Engineer: The target is a DUF6504 domain-containing protein from the Microgenomates group: MYEEINERVTVVAVFKNGHALPYLFNWRGRKYRVEEVNLEHEERRGDELLFCYSISAGGNAYELSFNNRHLVWTLERVWQ

The starting binder is a nanobody: QVQLQESGGGLVQPGGSLRLSCAASGRIPSSYGMSWFRQAPGKEREFVAVASWSGGRTFYADSVQGRFTVSRDDAKNTVYLQMNSLKPEDTAVYYCAIGRFGRKEKFMEYWGQGTQVTVSA

Predicted starting complex, target first:
């Protein structure tokens, strides 16, 4: 079962050839270490492209999105 | 509702190749991943590979990296698993599954019935 979150988050990521690799994110004052990327996909919202990552942290899954125009990360949803 | 149908399993010699298909009925959101899992006798079901419908990287289990390739045909709503250089340890029932979070069995929302792959001399 997953929950829609849609909150801005801070992400520590490495960029290689224009591709982001998230390692850590802060959400509601807590740090989450990215243990594994489970799925990557792209999502178009209007004229913007989001780079989306399903990741594992602490037995749960999180979907992060990166807007490369505004350089912001969003936690879209959580599976617990 | 999405229904998944695997096909293409069979008996093959070590070193041989097989191509599995997974045809989906119904609409699959582009953000979902199509995964392959397998279950050998007496073992837990394990991840094999995943690709998304909307781009992004394909991921493989270490045990199949370099030997198996996932591809898709959007017009036929079908995902393929090309299995090369098959080994006896690849013997298993192969399942396709779809889910938003990919890679882990617990994140899959729909499952196919499975197709048997047997690799023996």
């Amino acid at each position: 079962m997953y929950e829609e979150i849609n909150e801005r988050v801070t992400v520590v990521a490495v960029f290689k050839n224009g591709h982001a690799l998230p390692y850590l994110f802060n959400w509601r004052g807590r740090k989450y270490r990215v243990e594994e990327v489970n799925l990557e996909h792209e999502e178009r919202r209007g004229d913007e492209l989001l780079f989306c990552y399903s990741i594992s942290a602490g037995g749960n899954a999180y979907e992060l999105s990166f807007n490369n125009r505004h350089l912001v990360w969003t936690l879209e949803r959580v599976w617990q | 509702q999405v229904q998944l149908q695997e096909s293409g399993g069979g008996l093959v010699q070590p070193g041989g190749s097989l191509r599995l298909s997974c045809a989906a009925s119904g609409r699959i959101p582009s953000s979902y991943g199509m995964s392959w899992f397998r279950q050998a006798p007496g073992k837990e079901r394990e991840f094999v590979a995943v690709a998304s419908w909307s781009g992004g990287r394909t991921f493989y289990a270490d045990s199949v990296q370099g030997r198996f390739t996932v591809s898709r045909d959007d017009a036929k709503n079908t995902v393929y698993l090309q299995m090369n250089s098959l080994k006896p340890e690849d013997t298993a029932v192969y399942y396709c599954a779809i889910g938003r979070f990919g890679r882990k069995e617990k994140f899959m929302e729909y499952w196919g019935q499975g197709t048997q792959v047997t690799v023996s001399a």

Where do they meet?

Analyst: Mainly along target strands. The nanobody's CDR1 and CDR2 lie against the target stretch from Val37 to Glu42, while CDR3 reaches the target's acidic Glu36 and Glu63 and a hydrophobic patch at Ala61 and Trp79. Numbering is sequential along each chain, not by an antibody scheme. All structures and binding effects here are computed, not measured.

Engineer: With that nanobody as the template, what does S54Y in CDR2 do?

Analyst: Predicted affinity falls. Binder Ser54 hydrogen-bonds to the backbone of target Glu42, which tyrosine only grazes. The ring probably carries its hydroxyl too far out to keep that bond.

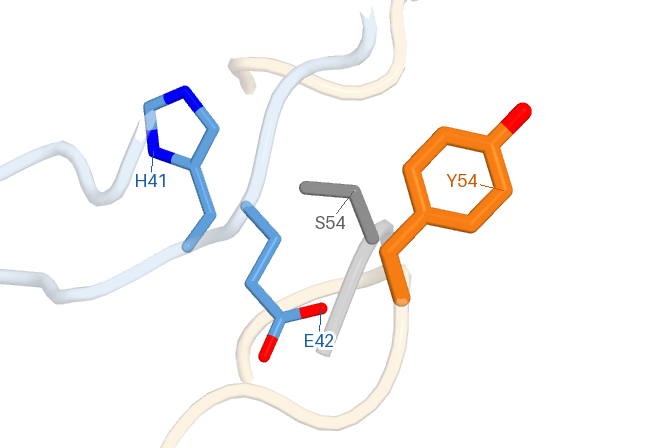
S54Y beside target His41 and Glu42, with the old side chain gray, the new one orange and target residues blue. Throughout, dashed lines are the polar contacts of just the one model drawn; some don't hold up in repeat predictions, and the text doesn't count them.

Engineer: And G99L, in CDR3?

Analyst: Predicted binding is weaker. Leucine rests against target Leu39, which glycine hardly reaches, but binder Phe101 loses target Ala61 and binder Lys104 loses its salt bridge to target Glu36. The added bulk may displace the loop.

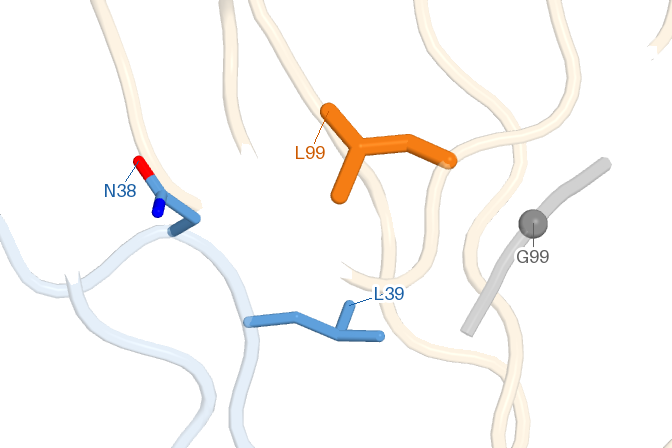
G99L near target Asn38 and Leu39.

Engineer: What about F107E, further along that loop?

Analyst: Predicted affinity falls. Binder Phe107 covers target Ala61 and Trp79, whereas glutamate keeps only Trp79. The binder's links from Ser54 to target Glu42 and from Lys104 to target Glu36 also go. A carboxylate seems poorly suited to this hydrophobic patch.

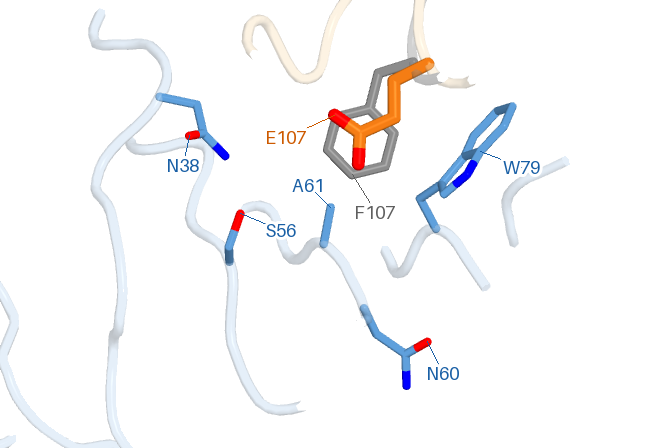
F107E with target Asn60, Ala61 and Trp79.

Engineer: Suppose a variant combines S54N, F101V and F107W.

Analyst: Predicted binding is much weaker. The swaps alter the binder's hydrogen-bond partner for target Glu42 and both phenylalanines over target Ala61 and Trp79. The variant has no reliable placement, so its contacts cannot tell us which swap matters.

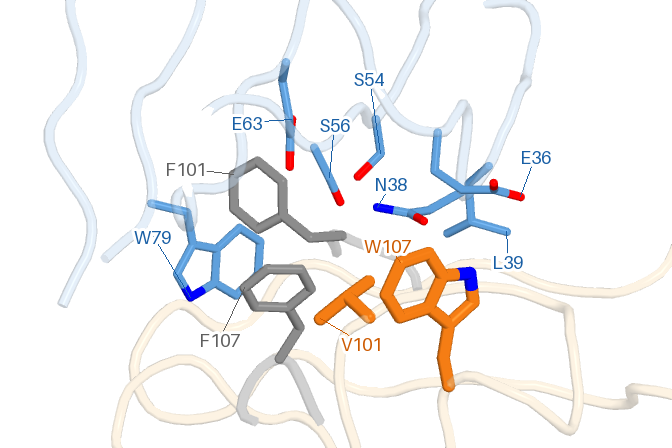
F101V and F107W among target Asn38, Leu39, Glu63 and Trp79.

Engineer: How does S52N in CDR2 fare?

Analyst: Predicted affinity falls. Binder Ser52 hydrogen-bonds to the backbone of target Glu40 and sits against His41. Asparagine may be too long for so close an approach, though its position is uncertain.

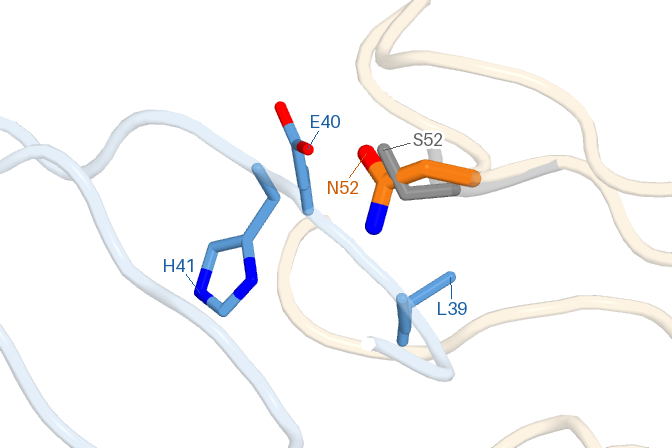
S52N beside target Leu39, Glu40 and His41.

Engineer: And S52R at the same position?

Analyst: This too gives weaker predicted binding. Arginine could in principle pair with target Glu40, but no dependable arrangement emerges. Both replacements are larger than serine, suggesting that space here is tight.

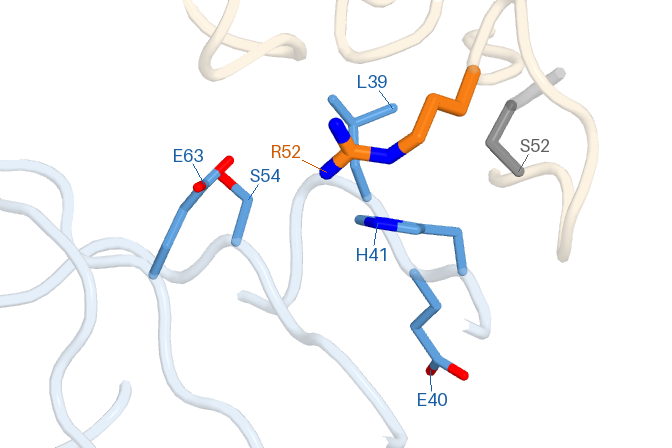
S52R with target Glu40, His41 and Glu63.

Engineer: What happens with S31R in CDR1, together with S54N and F107W?

Analyst: Predicted affinity rises sharply, and this variant becomes the template. Binder Arg31 keeps serine's contact with target His41 and adds salt bridges to Glu43, Glu63 and Glu76, despite the target's positive Arg45 nearby. Binder Asn54 preserves the bond to target Glu42, and binder Trp107 extends across target Asn60 as well as Ala61 and Trp79. Binder Arg57 also gains a backbone-to-backbone hydrogen bond with target Glu40. Reaching the acidic cluster is a plausible explanation, but no swap is isolated.

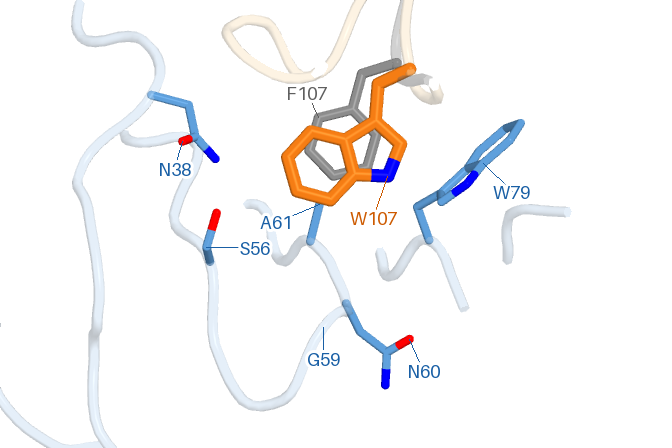
F107W against target Asn60, Ala61 and Trp79.

Engineer: From there, what does R103K in CDR3 do?

Analyst: Predicted binding is stronger, and the swap is kept. Like arginine, lysine lies against target Glu36 and Asn38 and forms a salt bridge with Glu36. It also hydrogen-bonds to the backbone of target Val37, perhaps because its compact charged tip fits closer to the strand.

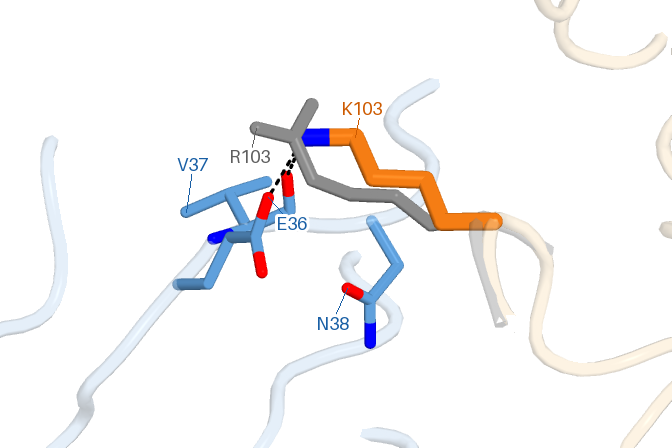
R103K beside target Glu36, Val37 and Asn38.

Engineer: How about G99A, R100G and K103R together?

Analyst: Predicted affinity falls steeply. Removing binder Arg100 costs its salt bridge to target Glu63, and restoring binder Arg103 gives up the bond to target Val37. Alanine, like glycine, only brushes target Leu39. The lost polar contacts may both contribute.

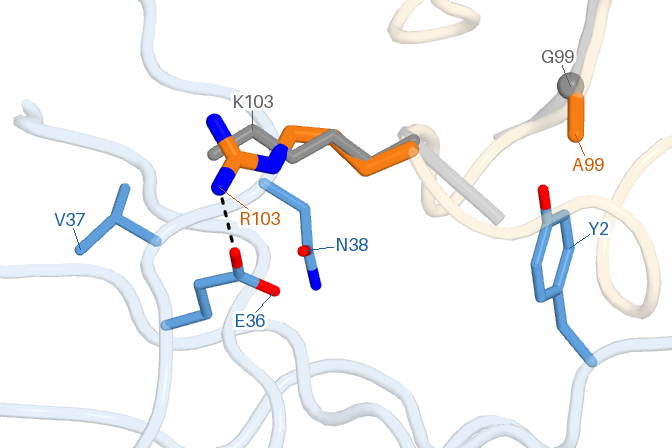
K103R and G99A with target Glu36, Val37 and Asn38.

Engineer: What does F101V do by itself?

Analyst: Predicted affinity rises, so valine joins the template. It keeps the backbone hydrogen bond to target Ser54 and the packing against Ala61 and Trp79, while shedding the ring's wider contacts, including target Tyr2, Tyr62 and Arg77. Binder Arg100 now reaches target Trp79 and binder Lys104 pairs with target Glu36, although binder Lys106 loses its hold on target Gly59 and Trp79. A smaller side chain may let the loop settle differently. The earlier combination containing this swap was evidently a poor guide to its effect here.

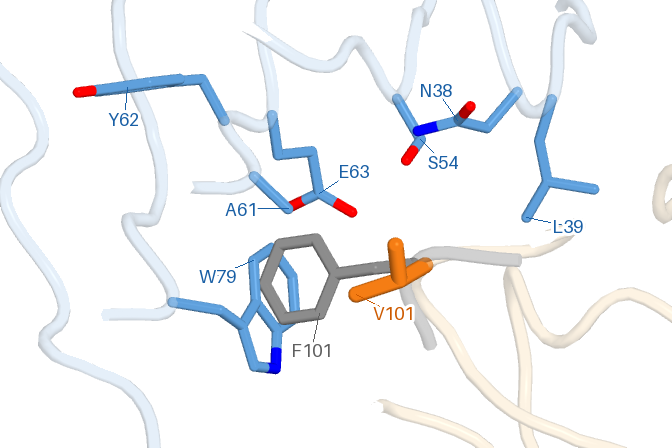
F101V among target Ser54, Ala61, Tyr62 and Trp79.

Engineer: And next door, G102H?

Analyst: Predicted binding is far weaker. Binder Gly102 skims target Asn38 and Leu39, and the histidine variant cannot be placed with confidence. The loop may need glycine's small size or backbone freedom.

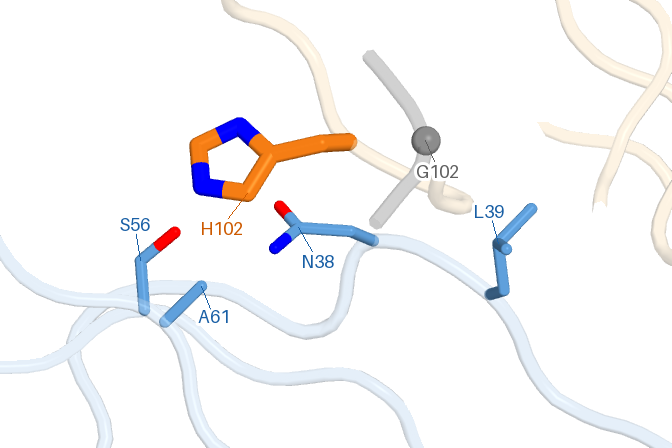
G102H laid onto the template's pose, near target Asn38, Leu39, Ser56 and Ala61.

Engineer: What of R31A, F59I and K104M, one in each CDR?

Analyst: There is a large fall in predicted affinity. Alanine cannot make binder Arg31's salt bridges, methionine lacks the charge to pair with target Glu36, and isoleucine replaces a ring lying along target Val37 to Glu40. Any of these could matter, and the new geometry is unresolved.

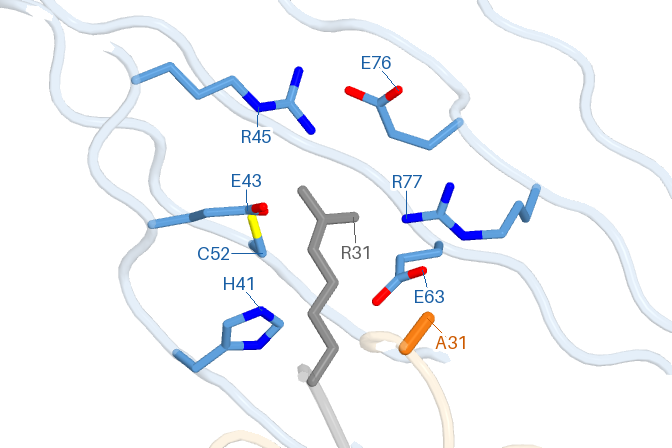
R31A with target His41, Glu43, Glu63 and Glu76.

Engineer: Take G56K in CDR2, with G99A and K106R in CDR3.

Analyst: Predicted binding is much weaker. Binder Arg106 gains hydrogen bonds to the backbone of target Gly59 and Gln80, but binder Lys56 finds no stable partner and Ala99 still scarcely meets target Leu39. Meanwhile, binder Ser52 and Asn54 lose their bonds to target Glu40 and Glu42. Loosening CDR2 plausibly outweighs the gain in CDR3.

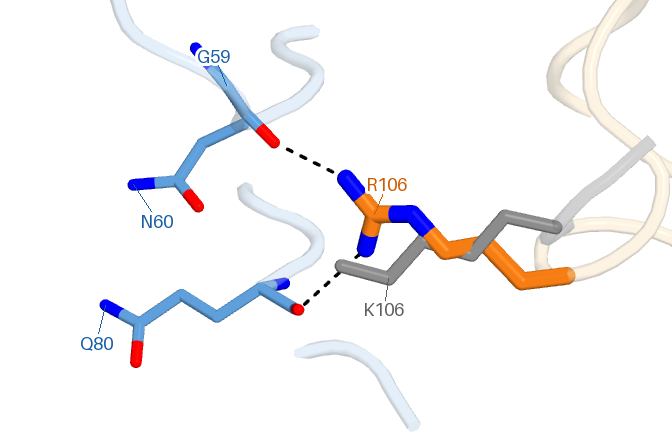
K106R near target Gly59, Asn60 and Gln80.

Engineer: How do G56R, V101L and K104G fare?

Analyst: Predicted affinity falls a long way. Glycine removes the charge binder Lys104 offers target Glu36, leucine enlarges the side chain over target Ala61 and Trp79, and arginine adds bulk near target Glu40. Without a trustworthy pose, the cause stays open.

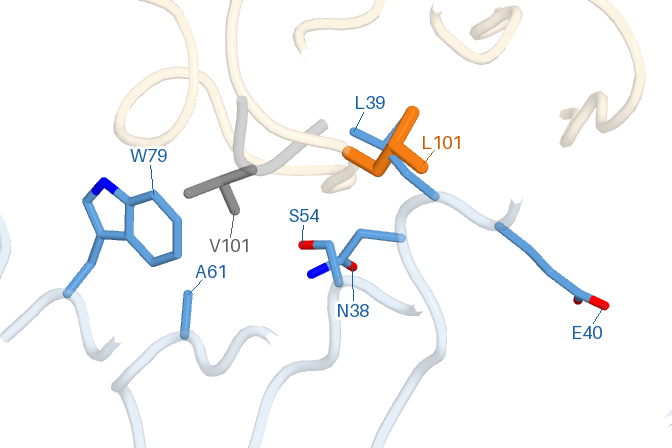
V101L laid onto the template's pose, with target Ser54, Ala61 and Trp79.

Engineer: And R100A, K103H and W107F?

Analyst: Again, predicted binding is far weaker. The template's salt bridges from these positions to target Glu63 and Glu36 need positive charge, which alanine lacks and histidine mostly lacks. Phenylalanine also offers less surface to target Trp79 and Gln80. These are chemical inferences, since the variant's contacts are uncertain.

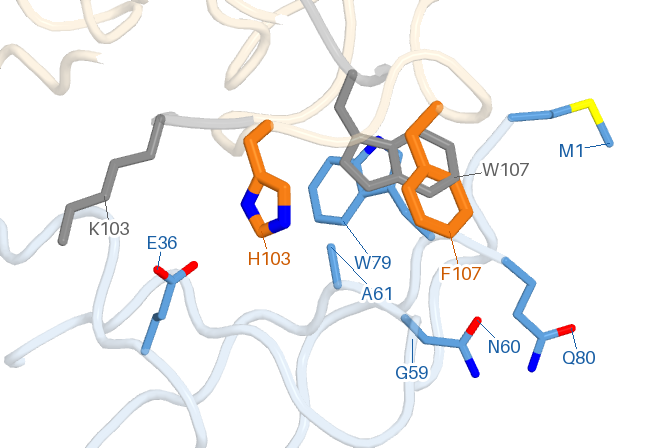
W107F and K103H with target Glu36, Trp79 and Gln80.

Engineer: What about N54D, G56S and R100Y?

Analyst: Predicted affinity falls markedly. Aspartate brings negative charge toward target Glu42, serine adds a side chain near target Glu40, and tyrosine cannot form the salt bridge to target Glu63. A poorer charge match is plausible, but there is no firm structure to confirm it.

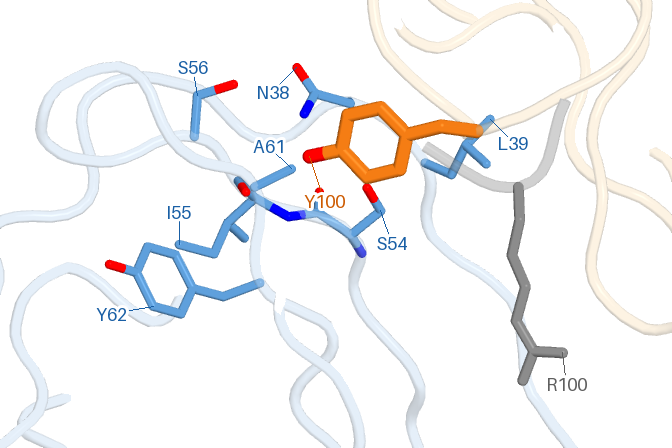
R100Y laid onto the template's pose, near target Leu39, Ser54, Ala61 and Tyr62.

Engineer: Which design comes out best overall?

Analyst: The template carrying S31R, S54N, F101V, R103K and F107W, with far stronger predicted binding than the start: QVQLQESGGGLVQPGGSLRLSCAASGRIPSRYGMSWFRQAPGKEREFVAVASWNGGRTFYADSVQGRFTVSRDDAKNTVYLQMNSLKPEDTAVYYCAIGRVGKKEKWMEYWGQGTQVTVSA

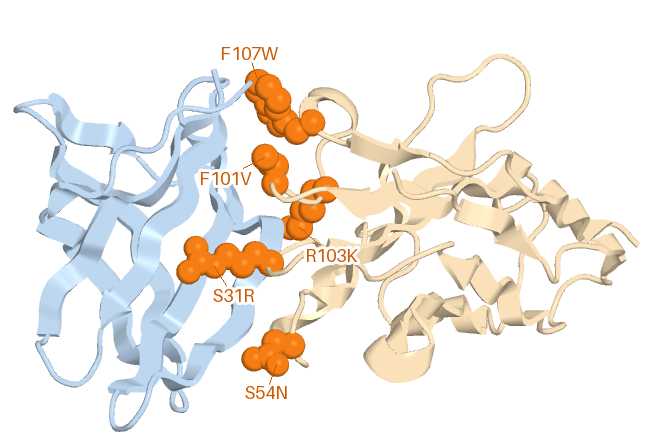
The whole final complex, with the target pale blue, the binder pale orange and side chains that differ from the start as orange spheres.

Engineer: So what does this target want from a binder?

Analyst: The predictions favor positive side chains placed at its glutamates: binder Arg31 at target Glu43, Glu63 and Glu76, Arg57 at target Glu40, Arg100 at target Glu63, and Lys103 and Lys104 at target Glu36. They favor compact polar residues at binder positions 52 and 54 to bond with the target backbone, with binder Phe59 lying along the same strand. Around target Trp79, the preferred binder has a modest hydrophobic valine at 101 and an aromatic ring at 107. Of the retained swaps, only those at 101 and 103 have individual support.

The predictions disfavor extra bulk at binder positions 52, 99 and 102, tyrosine at 54 and glutamate at 107. Combinations that strip away the positive charges or loosen CDR2's hold on the target backbone are also predicted to bind far more weakly.